Q: The target is a Knr4/Smi1-like domain-containing protein from Flavobacteriaceae, with this sequence: MENTFVNLAKPISIKEIEEIENYIGGELPQDFKNHYLKFNGGFPINDRYYMENYDTYTSVNGFIPMKYHYDNNENWTLEETYNHFNKQGFLPSHLIAFASDYGGNKFCIDLNSENIFLVYMDLGNPIENSNAIRKISDNFKSFLDNLEEEDDDDDDV

The starting design is a 91-residue minibinder: SKIKKALKRRLRYFVQAYIAGKRKYIKNNLLDFFNFAINNSGGEPPEEVAEEQLELLRKLLKKAIEEGKLTKEEAEEVLKIAEEAAEKRKQ

Predicted structure:
């Protein structure tokens, strides 16, 4: 049942995570930090998530690494993402993006509740449209534990 | 294997997102995809891994054209970006 994350960025230390916490102005949940200490970013093999309240699936493309870019250097780190979205008024300051789907929607952790949200970035500014912010899990551990490998029966596009 | 299944699934998701007009991150998604494929190939030469995935992409794009979901010009654009991303990752 353990997931595998491939194509990690350079490992990050607890001190470096604490620097990120200072930058974003809030504490990250312990299970979230424990995960990043093992897997800085990367791409999960079990990549599907069933959103019970919406009776549909979403797919995780990749996690956003802290501090270190991938070798391709075209990605943003978690703190750069915070700077480009939250500080620019495109995400509430307490919703920290840590992963994306294939359409650029953001999986966010709420520093206030520890809940996990999928935020649709193409339905207008999420700060102004609460319909763009969908709760999908009570916490990060539950989100991770419910990532599935399920093979699609659809062998076509 | 789990890796082969994951690669096929991810490439299909990418094509589906492109069909739906979700194209802002296409270059980065393809760079990440080829890095994923090459780094997890079990030692196959990067050129062979990349070409295998490009061939699968060509099949998916051809089917999307046949089904009227993409134009030929859109499919050619995606393929050009993918070939550039694959070339960058072979090095």
């Amino acid at each position: 049942m353990e997931n595998t994350f491939v194509n990690l960025a350079k490992p990050i230390s607890i001190k470096e995570i604490e620097e990120i916490e200072n930058y974003i102005g809030g504490e990250l949940p312990q299970d979230f930090k424990n995960h990043y200490l093992k897997f800085n970013g990367g791409f999960p093999i079990n990549d599907r998530y069933y959103m019970e309240n919406y009776d549909t699936y979403t797919s995780v493309n990749g996690f956003i690494p802290m501090k270190y870019h991938y070798d391709n250097n075209e990605n943003w780190t978690l703190e750069e993402t915070y700077n480009h979205f939250n500080k620019q008024g495109f995400l509430p300051s307490h919703l920290i993006a840590f992963a994306s789907d294939y359409g650029g929607n953001k999986f966010c952790i709420d520093l206030n509740s520890e809940n996990i949200f999928l935020v649709y970035m193409d339905l207008g500014n999420p700060i102004e449209n609460s319909n763009a912010i969908r709760k999908i899990s009570d916490n990060f551990k539950s989100f991770l534990d419910n990532l599935e490998e399920e093979d699609d029966d659809d062998d076509d596009v | 294997s789990k890796i082969k299944k994951a690669l096929k699934r991810r490439l299909r998701y990418f094509v589906q997102a492109y069909i739906a007009g979700k194209r802002k991150y296409i270059k980065n998604n393809l760079l990440d995809f080829f890095n994923f494929a090459i780094n997890n190939s079990g030692g196959e030469p990067p050129e062979e891994v990349a070409e295998e995935q490009l061939e699968l992409l060509r099949k998916l794009l051809k089917k999307a054209i046949e089904e009227g979901k993409l134009t030929k010009e859109e499919a050619e654009e995606v393929l050009k970006i993918a070939e550039e991303a694959a070339e960058k990752r072979k090095q």

How does it sit on the target?

A: All structures here are computed, as is every verdict on whether a mutation helps, hurts or leaves binding alone. The binder mainly uses helices 1 and 2. In helix 1, Ile3 and Ala6 rest on target Ile45, Arg9 and Arg10 pair with target Asp47, and Arg10, Tyr13 and Ala17 line up against target Tyr102. In helix 2, Phe36 covers target Val6, Phe43 and Ile45.

Q: What does Lys5→His do in the binder's helix 1?

A: Predicted binding is reduced. Lys5 only grazes target Glu149, histidine finds no lasting partner, and binder Ile3 loses its packing against target Ile45. Giving up positive charge near an acidic stretch may be the cost.

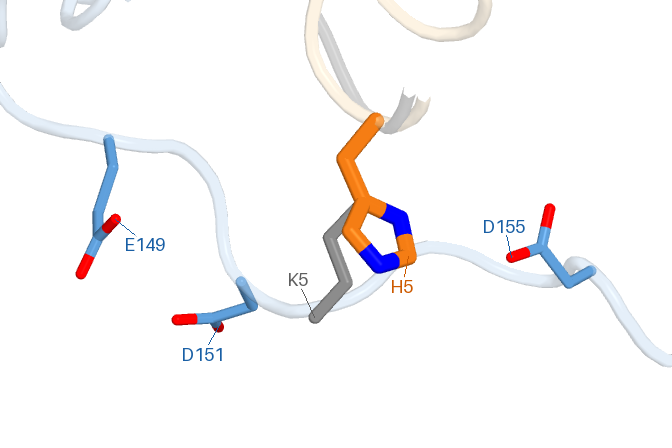
Lys5→His near target Glu149, Asp151 and Asp155, with the old side chain gray, the new one orange and target residues blue. The close-ups each come from a single predicted structure, whose polar contacts are dashed; the text counts only contacts that most of the models share.

Q: And Asn28→Gln, in helix 2?

A: This variant ranks better and becomes the parent sequence. Asn28 just brushes target Glu74, whereas glutamine hydrogen-bonds to target Asn73, probably because the extra methylene extends its amide's reach.

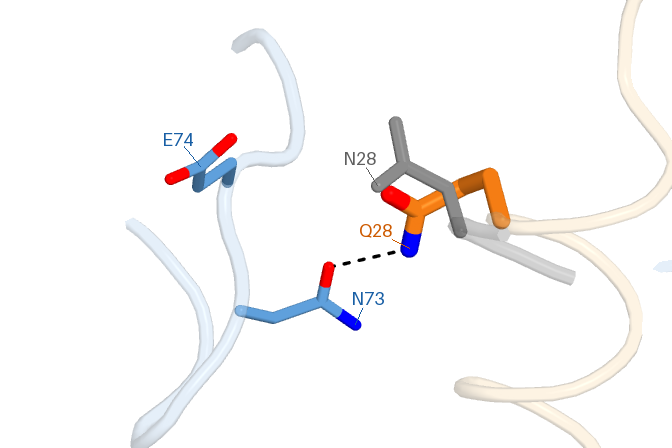
Asn28→Gln beside target Asn73 and Glu74.

Q: How does Arg10→Lys fare in helix 1?

A: Predicted affinity is far lower. Besides pairing with target Asp47, Arg10 hydrogen-bonds to the target's Pro44 and Asn61 backbones and its Asn61 and Tyr102 side chains. The variant cannot be placed reliably, perhaps because an amine sustains that network less easily than a broad guanidinium group.

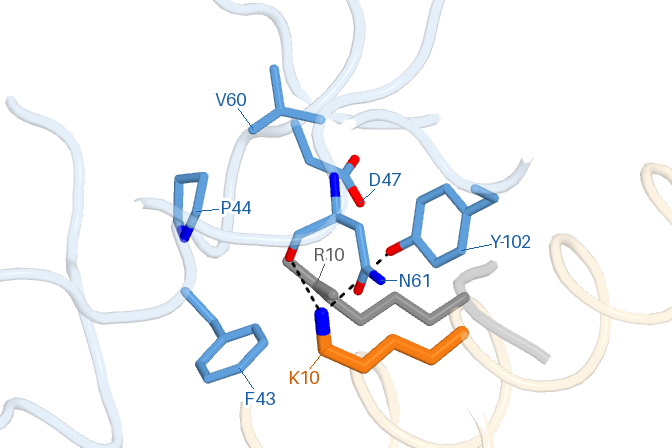
Arg10→Lys among target Pro44, Asp47, Asn61 and Tyr102.

Q: What about Glu74→Gln, in the binder's helix 4?

A: By the model, it is much less likely to bind. Binder Glu74 has no persistent target contact, yet the variant lacks a dependable binding mode. The contacts do not explain this.

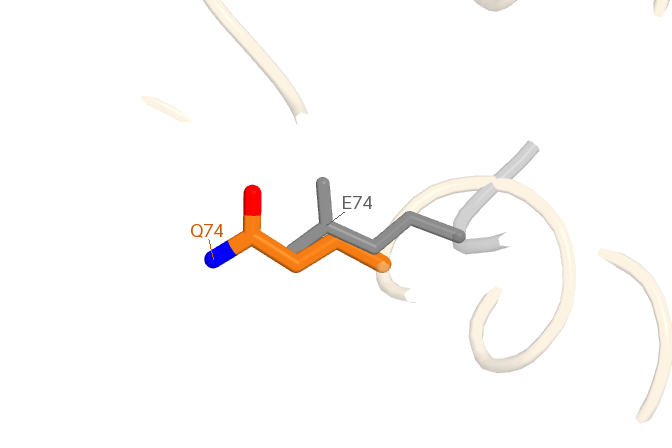
Binder Glu74→Gln, with no target residue near enough to draw.

Q: What comes of Ala17→Ile/Asn40→Met?

A: The pair ranks far worse. In the parent sequence, Ala17 in helix 1 touches target Tyr102, while Asn40 in helix 2 lies against target Val6 and hydrogen-bonds to target Asn7. The variant's placement is uncertain. Crowding or a lost hydrogen bond could be responsible, but neither mutation is tested alone.

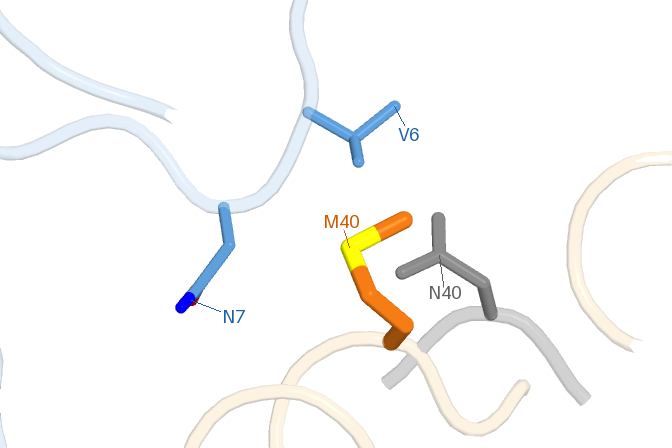
Asn40→Met beside target Val6 and Asn7.

Q: And Lys59→Phe, in helix 3?

A: It is expected to reduce affinity sharply. Lys59 makes no regular contact with the target, and no trustworthy complex emerges with phenylalanine, so the cause is unclear.

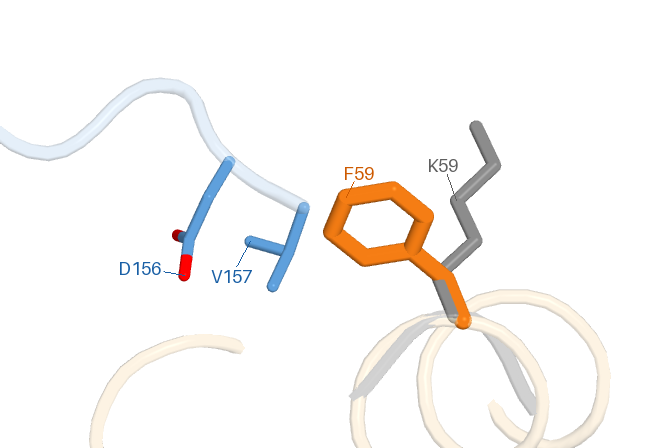
Lys59→Phe overlaid on the parent sequence's pose, near target Asp156 and Val157.

Q: How about Arg9→Lys/Asp32→Ala?

A: Predicted binding is greatly reduced. Arg9 in helix 1 pairs with target Asp47 and hydrogen-bonds to the backbone of target Ile45. Asp32 in helix 2 meets target Phe43 and hydrogen-bonds to target Asn73. Shorter side chains might sacrifice these links, but the variant has no reliable placement and the blame cannot be divided.

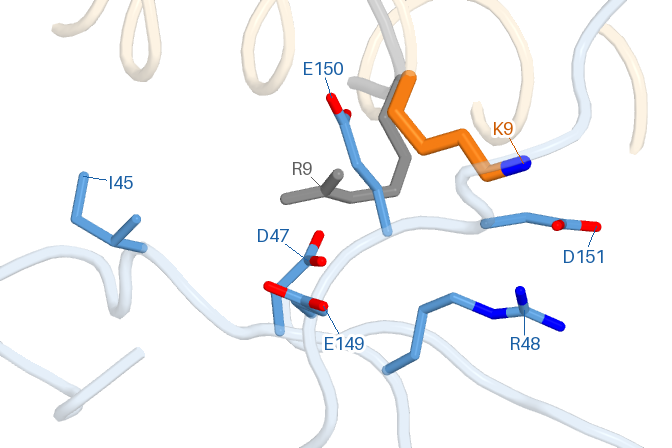
Arg9→Lys near target Ile45, Asp47, Arg48 and Glu150.

Q: What does Leu60→Met do in helix 3?

A: Predicted affinity is higher, and Met60 joins Gln28 in the parent sequence. Leu60 touches target Val157 in the starting design but no longer does so consistently once Gln28 is present. Methionine grazes it, while binder Lys63 now leans on that valine and binder Lys8 hydrogen-bonds to the backbone of target Asp153. A flexible nonpolar side chain may accommodate the target's tail better.

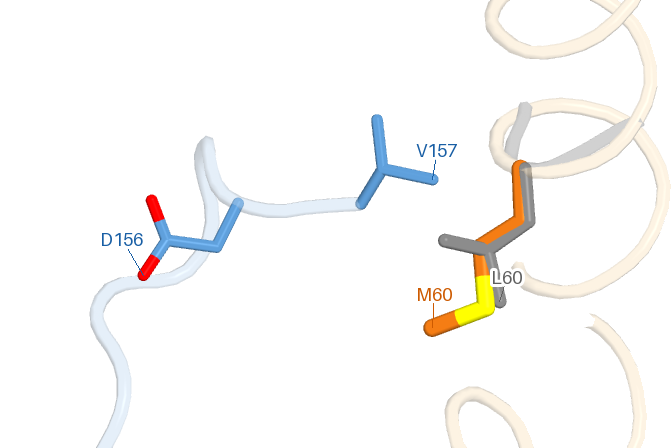
Leu60→Met beside target Asp156 and Val157.

Q: What does Arg10→Lys do with Met60 present?

A: It ranks far worse. Lysine keeps the salt bridge to target Asp47 and the contacts with target Tyr102, but loses arginine's hydrogen bonds to target Pro44 and Asn61 and its packing against target Phe43. Charge alone appears insufficient here.

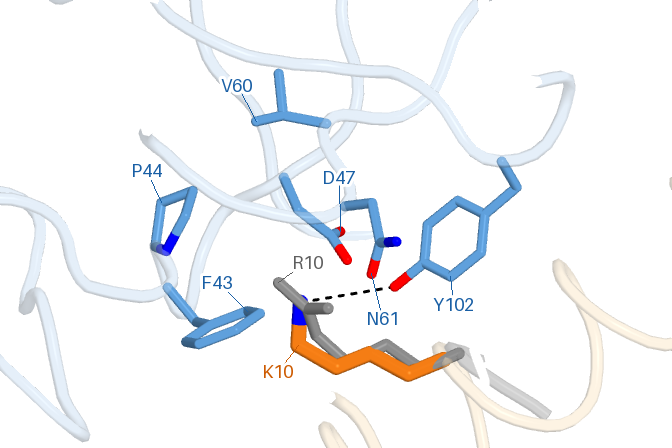
Arg10→Lys among target Phe43, Pro44, Asp47, Asn61 and Tyr102.

Q: And Asn35→Gln, in helix 2?

A: The model makes this variant much less likely to bind. Asn35 has a backbone hydrogen bond with target Asn7, which glutamine could in principle keep, yet no convincing complex results. That contact leaves the drop unexplained.

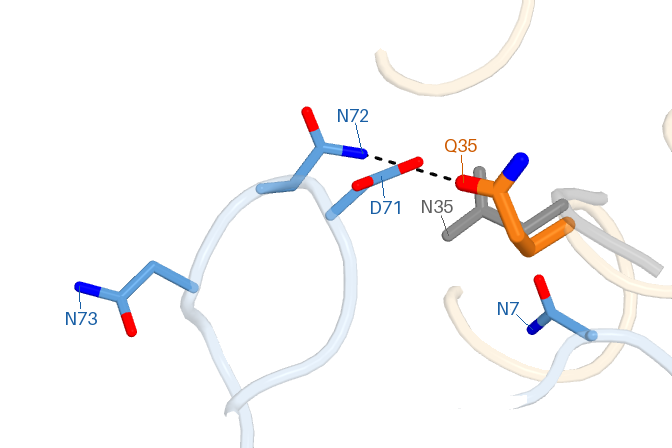
Asn35→Gln near target Asn7, Asp71, Asn72 and Asn73.

Q: How does Glu67→Asp fare in helix 3?

A: Predicted affinity is lower. Neither side chain holds on to the target. Elsewhere, binder Lys8 loses its hydrogen bond while binder Tyr13 and Gln28 gain theirs, a mixed picture that offers no clear reason.

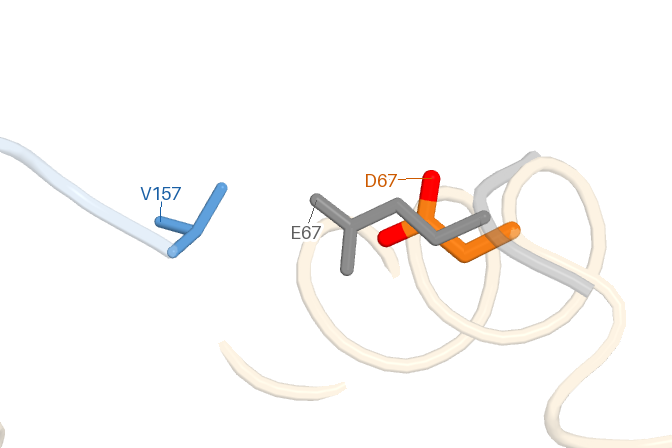
Glu67→Asp with target Val157.

Q: What about Tyr25→Gly/Gln28→Met?

A: Together they are expected to reduce affinity greatly. Tyr25, in the loop between helices 1 and 2, lies over target Gly103 and Gly104, while Gln28 in helix 2 only skims target Asn75 here. The variant cannot be positioned with confidence. Glycine removes the ring and may loosen the loop, but methionine also removes an amide, so either could matter.

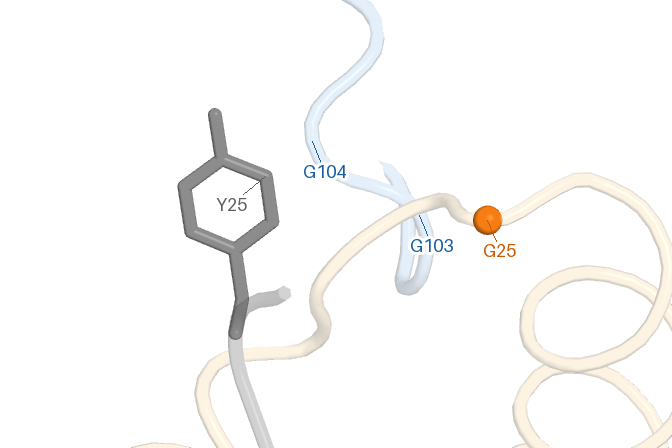
Tyr25→Gly overlaid on the parent sequence's pose, beside target Gly103 and Gly104.

Q: And Arg10→Phe, in helix 1?

A: Predicted binding is severely reduced, with no dependable placement. A phenyl ring cannot supply arginine's salt bridge to target Asp47 or its hydrogen bonds to target Pro44, Asn61 and Tyr102, which is the likely reason.

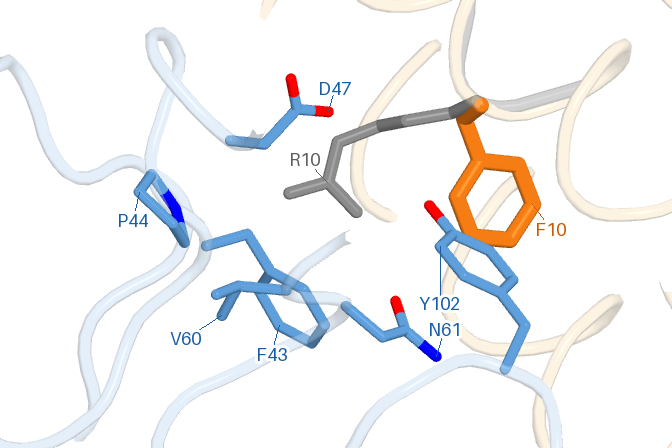
Arg10→Phe overlaid on the parent sequence's pose, among target Pro44, Asp47, Asn61 and Tyr102.

Q: What happens with Tyr13→Arg/Ala20→Gln, both in helix 1?

A: The variant ranks worse. Tyr13 nestles against target Arg48, Ser59 and Tyr102. Arginine gives up the Arg48 contact but forms salt bridges with target Asp47 and Glu150 and hydrogen bonds with target Ser59 and Tyr102. Position 20 has no stable partner either way. The new polar links may not repay the lost ring, though Gln20 could also contribute.

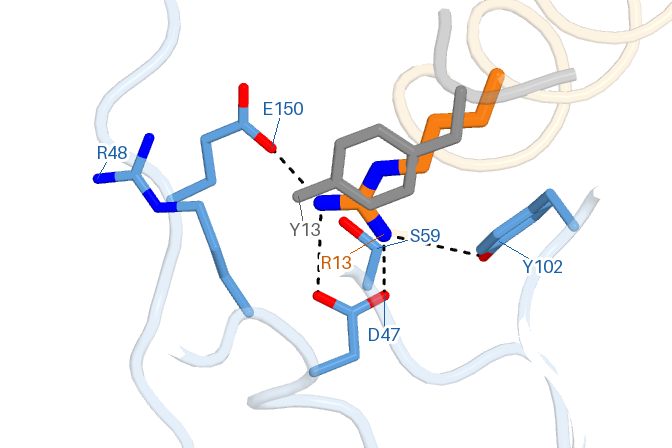
Tyr13→Arg among target Asp47, Arg48, Ser59, Tyr102 and Glu150.

Q: How about Asp32→Ser, in helix 2?

A: Predicted affinity is much lower. Both side chains sit against target Phe43, so the local contact does not account for it. Farther off, binder Lys8 and Lys63 lose their contacts with the target's tail.

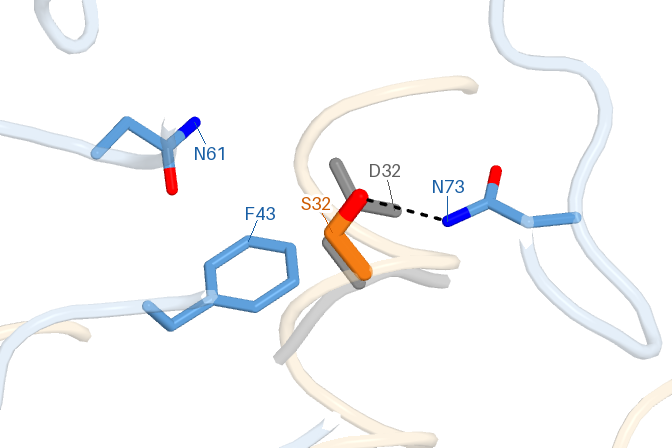
Asp32→Ser near target Phe43, Asn61 and Asn73.

Q: And Phe36→Ile/Arg89→Ala?

A: Predicted binding is greatly improved, and both mutations enter the parent sequence. In helix 2, Ile36 keeps phenylalanine's contacts with target Val6 and Phe43 but not Ile45. In helix 4, Arg89 has no lasting partner, while Ala89 lightly touches target Asn72. Binder Gln28 and Leu31 now engage target Asn73, and binder Tyr13 hydrogen-bonds to target Glu150, although binder Lys2 loses its salt bridge. Smaller side chains may let the binder settle differently, but neither mutation can be credited alone.

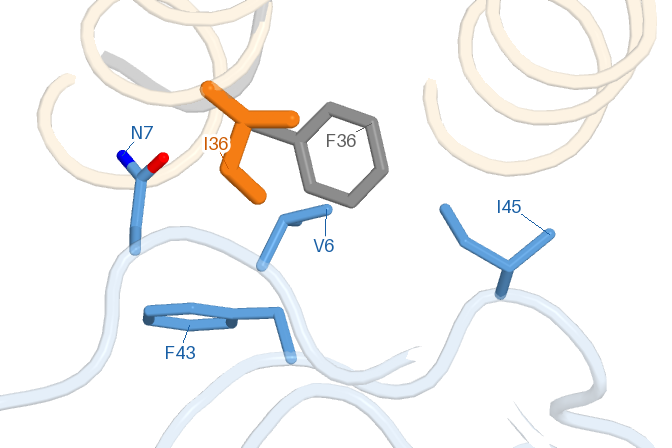
Phe36→Ile beside target Val6, Asn7, Phe43 and Ile45.

Q: What does Arg10→Lys/Tyr13→Lys do in helix 1?

A: Predicted binding is essentially unchanged, so the parent sequence stays. Lys10 loses the hydrogen bond to target Pro44 but this time keeps those to target Asn61, as well as Tyr102. Lys13 leaves target Arg48, stays against target Ser59 and Tyr102, and forms a salt bridge with target Glu150. Retaining the Asn61 bonds may be why Lys10 is tolerated here, whether that is due to Lys13 or to the altered parent sequence.

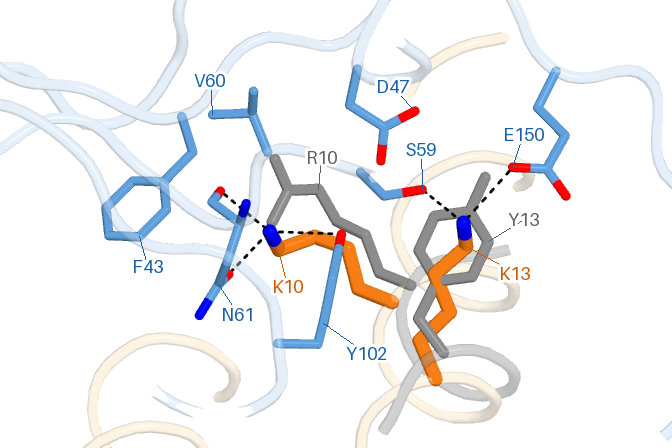
Arg10→Lys/Tyr13→Lys among target Ser59, Asn61, Tyr102 and Glu150.

Q: Which design ranks best overall?

A: The one carrying Asn28→Gln/Phe36→Ile/Leu60→Met/Arg89→Ala. It ranks far better than the start, and its interface is predicted with confidence.

Its sequence is: SKIKKALKRRLRYFVQAYIAGKRKYIKQNLLDFFNIAINNSGGEPPEEVAEEQLELLRKMLKKAIEEGKLTKEEAEEVLKIAEEAAEKAKQ

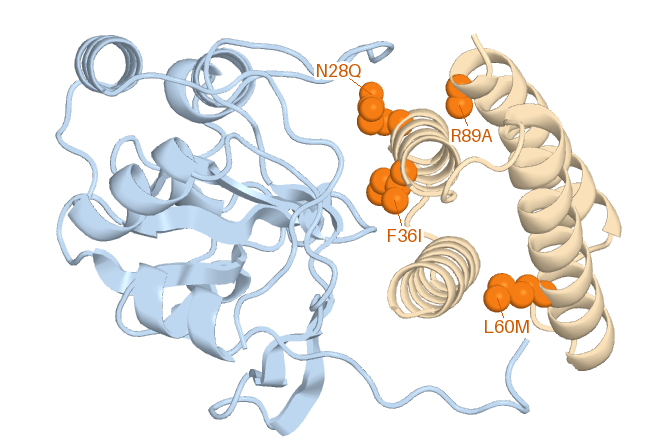
The whole final complex, with the target pale blue, the binder pale orange and side chains that differ from the start as orange spheres.

Q: What does this target want from a binder?

A: In helix 1, the predictions favor a long hydrogen-bond donor at position 10 that reaches target Asn61 and Tyr102. Arginine is the safer choice, since lysine holds up only in one combination. Around it, the best design keeps Arg9 against target Asp47, Tyr13 and a small Ala17 against target Tyr102, and the loop's Tyr25 over target Gly103 and Gly104, though these positions are tested only in pairs.

In helix 2, they favor glutamine at 28 to reach target Asn73, aspartate at 32 and asparagine at 35. Nonpolar Ile36 against target Val6 and Phe43 is favored together with Ala89, and methionine at 60 suits the end of the target's tail.

They argue against phenylalanine at 10, serine at 32, glutamine at 35 and histidine at 5. They also caution against treating residues outside the interface as free to change, since the mutations at binder Lys59, Glu67 and Glu74 all lower predicted affinity.